Editing a nanobody against a fungal PEBP-like protein

The target was a PEBP-like protein from the leotiomyceta fungi, and the binder was a 122-residue nanobody.

Target sequence: MPAQAVSTALAALEEDPSKALGLSFAKNANIQPGQFIPRADALSAPTLSLPTSTTSPSQTYLVICLDLDPPFASFPFAGPINHWLQSAFRLSPPSSSSPSSANNNLITTDPFIINYFRPGPPPGAGPHRYLFLLYEQPENFDVKDHAPKDGKEVGVLPRIRWDLEGWERRVGVGGVVAANWFRSK

Starting nanobody: QVQLVESGGGLVQAGGSLRLSCAASGRGSSIITMGWFRQAPGKERDIVAAIEMPTGETYYADSVKGRFTISRDNAKNTVYLQMNSLKPEDTAVYYCNAIYIDLRDDYFGTSWGQGTQVTVSS

Predicted complex (target, then binder):
Amino acid sequence: MPAQAVSTALAALEEDPSKALGLSFAKNANIQPGQFIPRADALSAPTLSLPTSTTSPSQTYLVICLDLDPPFASFPFAGPINHWLQSAFRLSPPSSSSPSSANNNLITTDPFIINYFRPGPPPGAGPHRYLFLLYEQPENFDVKDHAPKDGKEVGVLPRIRWDLEGWERRVGVGGVVAANWFRSK
Amino acid sequence: QVQLVESGGGLVQAGGSLRLSCAASGRGSSIITMGWFRQAPGKERDIVAAIEMPTGETYYADSVKGRFTISRDNAKNTVYLQMNSLKPEDTAVYYCNAIYIDLRDDYFGTSWGQGTQVTVSS
């Protein structure tokens, strides 16, 4: 059974795609839920933006990216794999070069908790679904309690069969506030 | 990198049995899962069964549940597929697959065997 947050997020996106979390890569702006993105276009983490109706200037957010389909979409027994976990996203300040544009872009200066790892379905697997979940960051969250002490990139074994529900309870997050997904291979 | 050598295919009457073997070799790798896929002529390659190498947990396609059993021998880095109650629709080339971590690069890899033919006559 997929985690409750995953099922809920996918259902909400199907009901109203206009509330999707903003995702953009250099070659692929404003990704729509379910869009195909070649792995070569997703080598680095996407930029994130909030849907306009959910903004609060002081609120910080956590993001997690999950591969739902490893190793194969028809038989995803290694899933979900955690591809990214990062804290302290907040609305970027308006720039002097673009003061009049609505800017819901999220930025962070926190170190990664789990560094972004590019899409990588095995050859022959077909595309996998990469789901991004955004949570409001709990008031008492401190990245130093969660990030690797040595700053080293996280290997693949801690990412496999990620226990999303256990993580949600340990951190104390509420429900997902925005989500989006793309397919990649 | 991981190299896979399959064996055990052949021709069998409907209702019969075959046992496939797949031996994995390769230094600097940690195998996460091994499994079997099959491909009939003109069809896509489909999952049959898989096993998590560290835990022994198994997974089966619905079409083979109750008839096929995947097992492992970690001392030999080998997996087996016991195929019982074979049907003509099981006729296919069977491919061994491994998902592994290349310990030098900390990177997912996959390997496929060369395939072994299973033919089930009515």
């Amino acid at each position: 059974m997929p985690a409750q947050a995953v099922s809920t997020a996918l259902a909400a996106l199907e009901e109203d795609p206009s509330k999707a979390l903003g995702l953009s890569f250099a070659k692929n702006a404003n990704i729509q839920p379910g869009q195909f993105i070649p792995r070569a276009d997703a080598l680095s983490a996407p930029t994130l933006s909030l849907p306009t109706s959910t903004t609060s200037p002081s609120q910080t957010y956590l993001v997690i990216c999950l591969d739902l389909d490893p190793p194969f979409a028809s038989f995803p027994f290694a899933g979900p794999i955690n591809h990214w976990l990062q804290s302290a996203f907040r609305l970027s300040p308006p720039s002097s070069s673009s003061p009049s544009s609505a800017n819901n872009n999220l930025i962070t200066t926190d170190p990664f908790i789990i560094n972004y790892f590019r899409p990588g379905p095995p050859p022959g697997a077909g595309p996998h679904r990469y789901l991004f979940l955004l949570y409001e960051q709990p008031e008492n969250f401190d990245v130093k309690d969660h990030a690797p002490k040595d700053g080293k990139e996280v290997g693949v074994l801690p990412r496999i069969r990620w226990d999303l529900e256990g993580w949600e309870r340990r951190v104390g997050v509420g429900g997902v506030v925005a989500a989006n997904w793309f397919r990649s291979k | 990198q991981v190299q896979l050598v399959e064996s055990g295919g052949g021709l069998v009457q409907a209702g019969g049995s075959l046992r496939l073997s797949c031996a994995a070799s390769g230094r600097g790798s940690s195998i996460i899962t091994m499994g079997w896929f099959r491909q009939a002529p003109g069809k896509e390659r489909d999952i049959v069964a898989a096993i998590e190498m560290p835990t022994g947990e198994t997974y089966y396609a619905d079409s083979v549940k109750g008839r096929f059993t995947i097992s492992r021998d970690n001392a030999k880095n080998t997996v087996y597929l016991q195929m019982n109650s074979l049907k003509p629709e099981d006729t296919a080339v069977y491919y061994c697959n491994a998902i592994y971590i290349d310990l030098r690069d900390d990177y997912f890899g996959t390997s496929w065997g060369q395939g072994t033919q299973v033919t089930v006559s009515s």

The site consisted mostly of target loops rich in phenylalanine and proline, around residues 71–78, 122–123 and 155–161. Numbering runs sequentially along each chain, without an antibody scheme. The structures and binding effects described here, however plausible, were computed and not measured. Each variant was made from the current lead, initially the starting nanobody, and compared with it.

The first variant, T33I+Y107D, added hydrophobic bulk to CDR1 and a negative charge to CDR3. The starting nanobody could not be placed reliably on the target, so its contacts were unknown. The model predicted essentially unaltered binding. The variant had no dependable pose either, and was set aside.

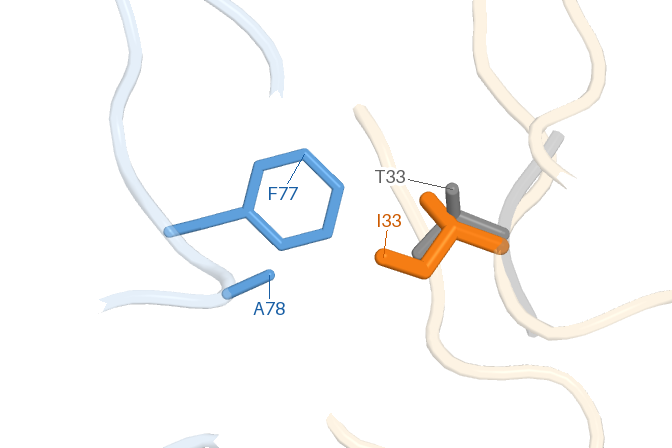
T33I near target Phe77 and Ala78, with the old side chain gray, the new one orange and target residues blue. These views use one predicted model apiece and draw its polar contacts as dashes; the description keeps to bonds found in a majority of the models.

Y59H+I101F shrank an aromatic ring in CDR2 and introduced one in CDR3, again at positions with unknown contacts. The prediction placed it below the current lead. Its pose was too uncertain to explain why.

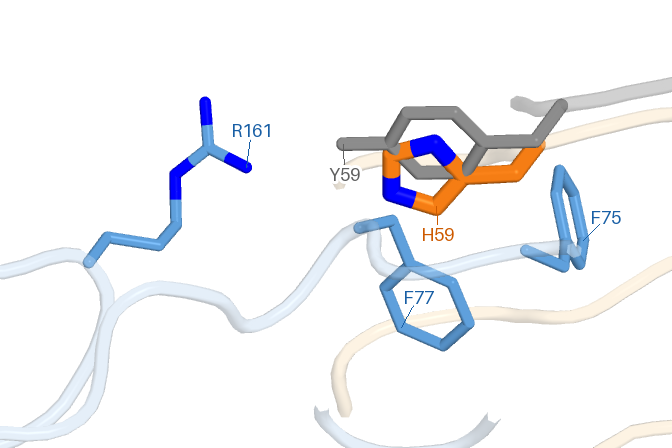
Y59H near target Phe75, Phe77 and Arg161.

I101V+F108H trimmed one CDR3 side chain and made another more polar. The complex was predicted to form less readily. No trustworthy contacts emerged, and the edits could not be judged separately.

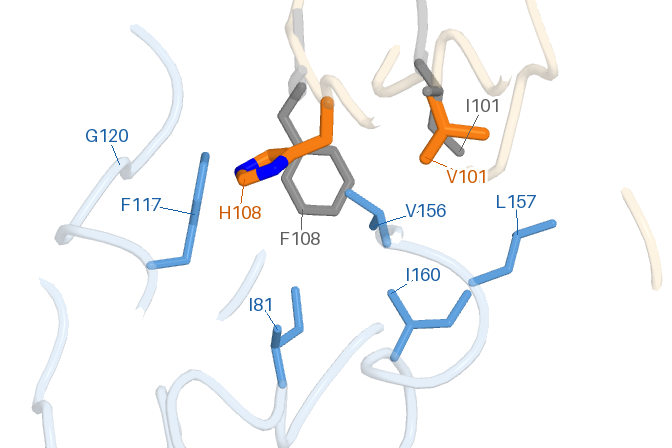
F108H and I101V near target Ile81, Val156, Leu157 and Ile160.

I32G+Y59S+Y107F removed a side chain in CDR1, a ring in CDR2 and a hydroxyl in CDR3. The computed verdict was reduced binding. Lost hydrophobic surface may have mattered, but no reliable pose supported that idea.

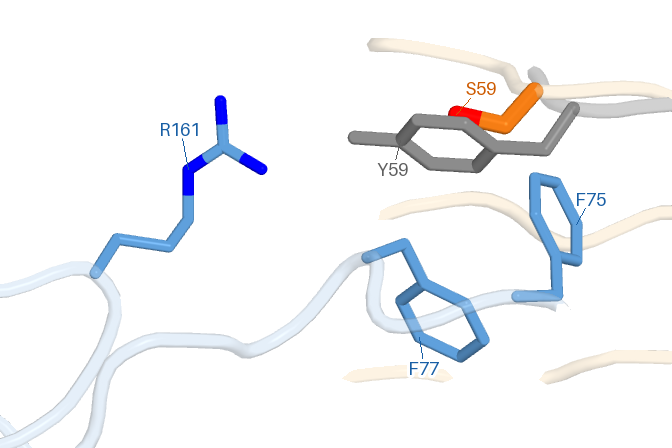
Y59S near target Phe75, Phe77 and Arg161.

Y59H+I99L revisited the CDR2 histidine, now with a reshaped aliphatic side chain in CDR3. With these installed, the nanobody was expected to be a roughly equivalent binder. Its placement stayed unresolved, and the starting design remained the current lead.

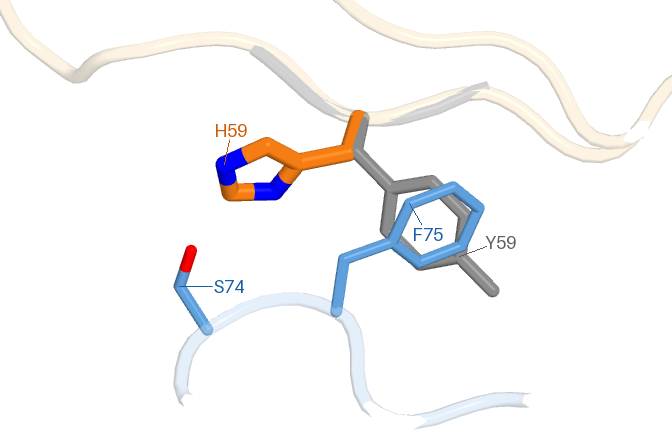
Y59H near target Ser74 and Phe75, with the old binder laid onto the new pose.

P54K+F108L replaced a rigid CDR2 proline with lysine and a CDR3 ring with leucine, neither position having known contacts. The modelled interface was likely better, and this variant became the current lead. A credible pose appeared, with Leu108 grazing the target's Ile81 and Val156 and Lys54 making no consistent contact. Leucine may have fitted that aliphatic patch better, or losing proline may have relaxed CDR2.

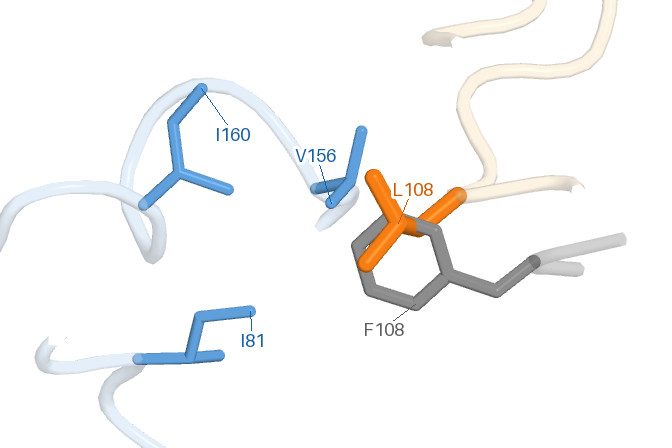
F108L near target Ile81, Val156 and Ile160.

Y59T+D106W changed CDR2's Tyr59, which lay against the target's Ser74 and Phe75, and CDR3's Asp106, which rested on target Gly155. Asp106 also hydrogen-bonded to the backbone of target Val156 through both its side chain and its own backbone. The model predicted severely impaired binding, and the pose became unreliable. Threonine offers less packing surface and tryptophan cannot accept a hydrogen bond as aspartate does, so either could have contributed.

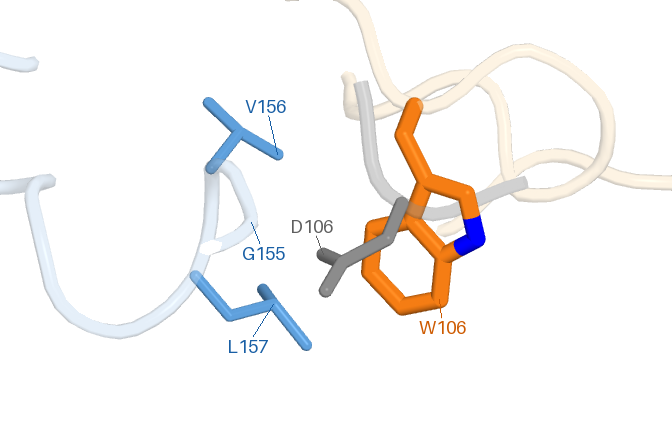
D106W near target Gly155, Val156 and Leu157.

I51T+D106I+Y107E replaced Asp106 again, along with CDR2's Ile51 and CDR3's Tyr107, which brushed the target's Phe75 and Val156 respectively. The prediction put it below the current lead, with no dependable pose. Isoleucine's inability to hydrogen-bond through its side chain was one possible cause.

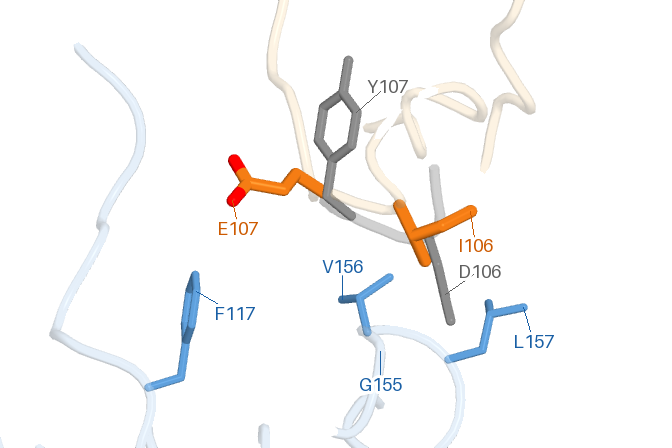
D106I and Y107E near target Gly155, Val156 and Leu157.

T55S+R104T+Y107K altered Thr55 in CDR2 and Arg104 in CDR3, neither in regular contact, plus the lightly engaged Tyr107. The complex was expected to form about as readily, and the current lead stayed. Ser55 and Lys107 skimmed the target's Phe77 and Val156 respectively, while Thr104 stayed clear. Binder Leu108 settled against target Val156, but binder Thr33 lost target Phe75. The edited positions appeared peripheral.

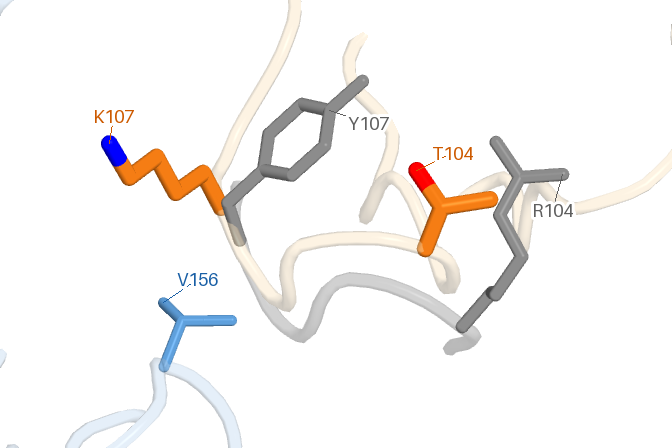
Y107K and R104T near target Val156.

T33I+D106S+L108K changed Thr33, which sat against the target's Phe75 and Phe77, the hydrogen-bonding Asp106, and Leu108, which grazed target Ile81 and Val156. The computed verdict was reduced binding, and the placement turned uncertain. Serine may have been too short to replace aspartate, and lysine brought charge to a hydrophobic patch.

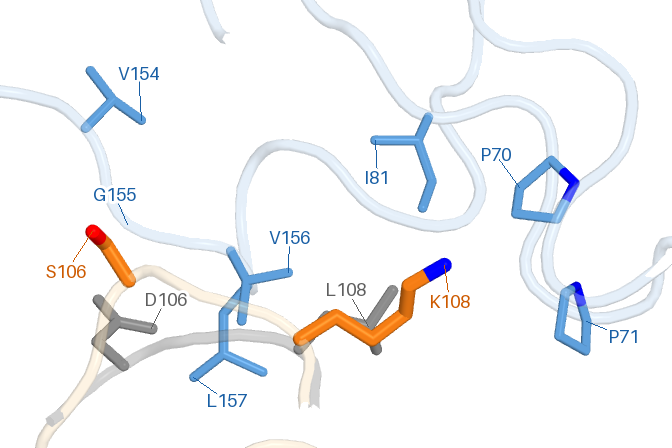
D106S and L108K near target Ile81, Gly155 and Val156, with the variant laid onto the earlier design's pose.

E57D+Y107R shortened CDR2's Glu57, which lay along the target's Phe75 and Phe77, and put arginine at the light contact with target Val156. The resulting nanobody was predicted to be an inferior binder, and it lacked a reliable pose. Aspartate may have offered the rings too little carbon chain, though the arginine could equally have been responsible.

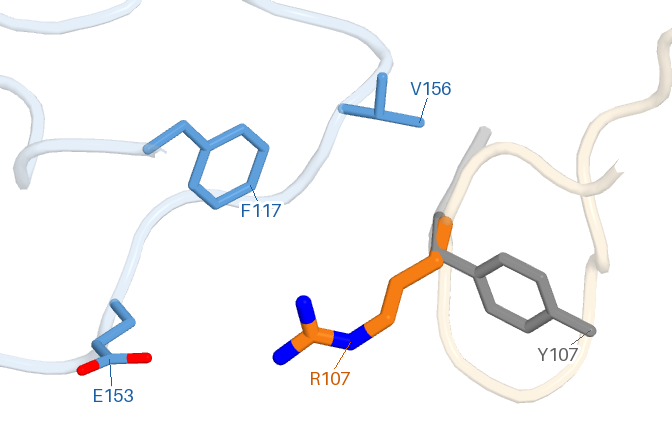
Y107R near target Phe117, Glu153 and Val156.

A50D+Y107I replaced CDR2's Ala50, which pressed against the target's Phe75, and Tyr107 beside target Val156. The modelled interface was likely much worse, and no convincing pose remained. Burying a carboxylate against a phenyl ring is costly, which made Asp50 the likelier cause.

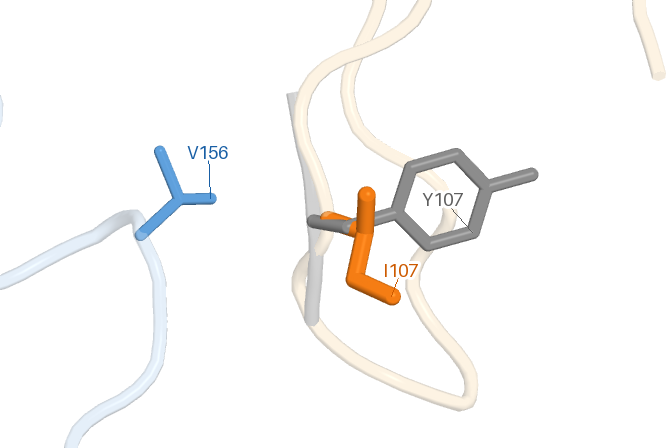
Y107I near target Val156.

A50G+I99R+Y107H changed the same two positions and CDR3's Ile99, which nestled against the target's Pro71, Phe72 and Pro122. The model predicted little change in binding, so the variant was not kept. Gly50 only brushed target Phe75, His107 still grazed target Val156, and binder Leu108 moved onto that valine. Arg99 lost the phenylalanine but kept both prolines, perhaps through its long aliphatic stem.

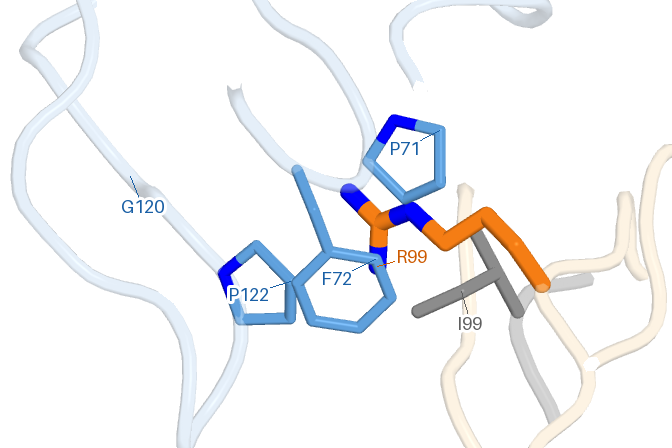
I99R near target Pro71, Phe72 and Pro122.

I51E+T110Y replaced Ile51, at the edge of the target's Phe75, and CDR3's Thr110, which leaned on target Pro122. The prediction placed it below the current lead, without a trustworthy pose. Position 51 usually faces the nanobody core, where charge is unwelcome, and tyrosine may have crowded the target's proline loop.

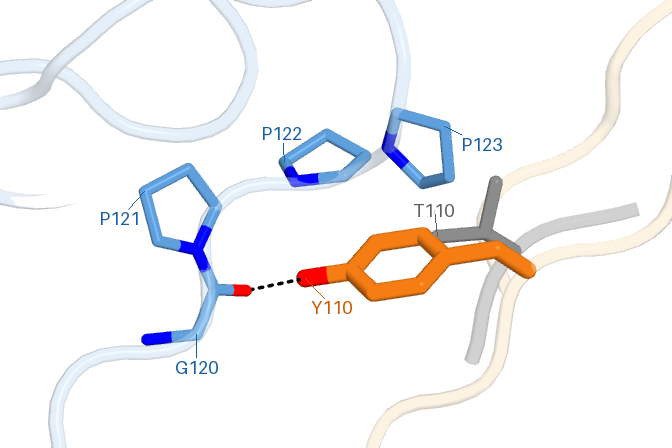
T110Y near target Gly120, Pro121, Pro122 and Pro123.

E52D+I101V shortened two side chains. CDR2's Glu52 had touched the target's Phe77 and formed a salt bridge with its Arg161, while CDR3's Ile101 had met target Val156, Leu157 and Ile160. The complex was predicted to form more readily, making this the current lead. Asp52 kept the salt bridge without the ring contact, and Val101 gave up only Ile160. Fewer contacts did not explain the gain, although a shorter acid may hold a salt bridge with less loss of freedom.

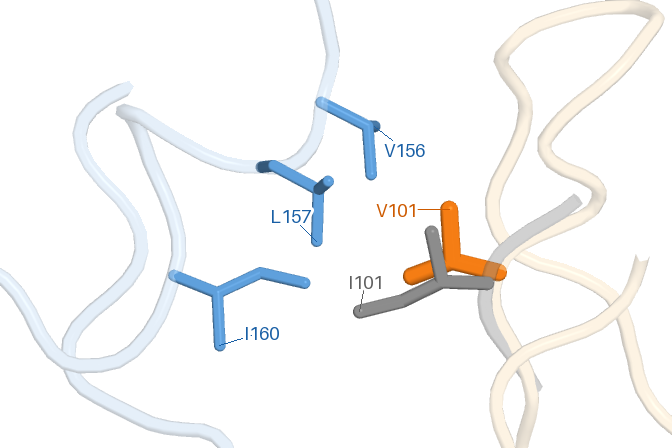
I101V near target Val156, Leu157 and Ile160.

K54P+Y107R restored proline at Lys54, now just reaching the target's Arg161, and retried arginine beside target Val156. The computed verdict was reduced binding. Pro54 made no lasting contact, and Arg107 still grazed the valine. Binder Asp106 regained a backbone hydrogen bond to that valine, but binder Ile32 lost target Ala78. Proline may have constrained CDR2, although both variants carrying Arg107 had fared worse in the predictions.

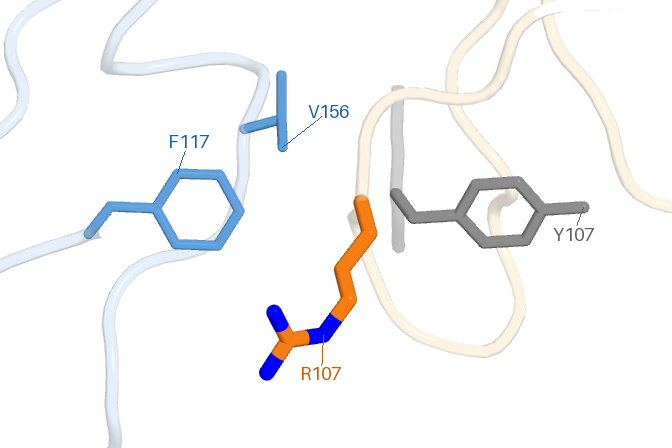
Y107R near target Phe117 and Val156.

Y107V+L108I+T110Q reworked three CDR3 residues. Tyr107 had brushed the target's Val156, Leu108 had skimmed its Ile81, Val156 and Ile160, and Thr110 had rested on its Pro122. With these installed, the nanobody was predicted to be a far superior binder, and it became the current lead. Val107 still only grazed target Val156, but Ile108 sat firmly against it, and Gln110 hydrogen-bonded to the backbone of target Pro123. Elsewhere, binder Thr33 traded target Phe75 for Pro71 and Phe77, framework Phe37 gained target Phe75, and binder Asn97 eased off target Phe72. Closer packing and the new hydrogen bond plausibly helped, though no edit was tested alone.

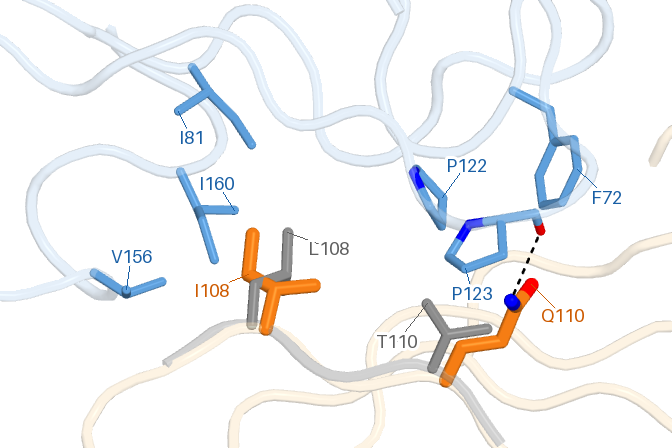
T110Q and L108I near target Ile81, Pro122, Pro123 and Val156.

N97D+L103I changed CDR3's Asn97, in faint contact with the target's Phe72, and Leu103, which lay against target Leu157. The modelled interface was likely much worse. Asp97 still brushed the ring, but Ile103 lost its contact. Binder Thr33, Lys54 and Ile99 also slipped from target Pro71, Arg161 and Phe72 respectively. Charge beside a ring, or branching nearer the backbone, may have unsettled the fit.

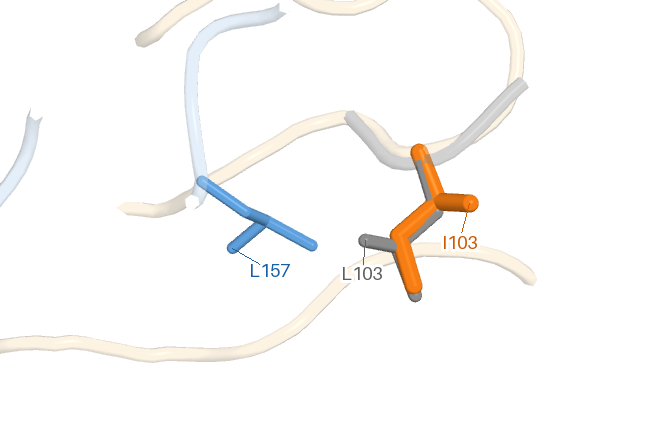
L103I near target Leu157.

The best design overall carried E52D+P54K+I101V+Y107V+F108I+T110Q relative to the start. It was predicted to bind far better, with a confidently modelled interface.

Final nanobody: QVQLVESGGGLVQAGGSLRLSCAASGRGSSIITMGWFRQAPGKERDIVAAIDMKTGETYYADSVKGRFTISRDNAKNTVYLQMNSLKPEDTAVYYCNAIYVDLRDDVIGQSWGQGTQVTVSS

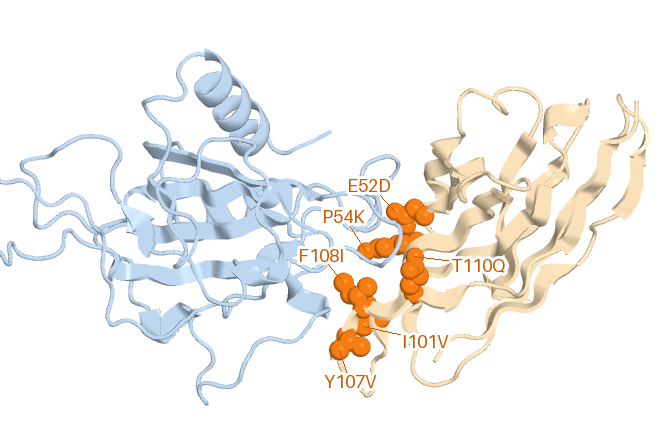
The final complex, with the target pale blue, the binder pale orange and side chains that differ from the start as orange spheres.

For this target, the predictions favored hydrophobic cover on two patches. Around the target's Pro71, Phe72, Phe75 and Phe77, that meant framework Phe37 and Ile47, a small uncharged residue at binder position 50, and packing from binder Thr33, Glu57, Tyr59 and Ile99. Against the target's Val156 and Leu157, it meant aliphatic side chains: binder Val101, Leu103 and Ile108. Three polar binder residues completed the favored interface, with Asp52 pairing with target Arg161, and Asp106 and Gln110 bonding to the target backbone at Val156 and Pro123.

Binder position 107 accepted varied chemistry, while Lys54 was no clear asset in itself, since it lay near the like charge of target Arg161. The predictions argued against replacing binder Asp106 or Leu103, and against acids at 50, 51 or 97, lysine at 108, arginine at 107 and tyrosine at 110. Because every variant combined edits, these preferences remained inferences.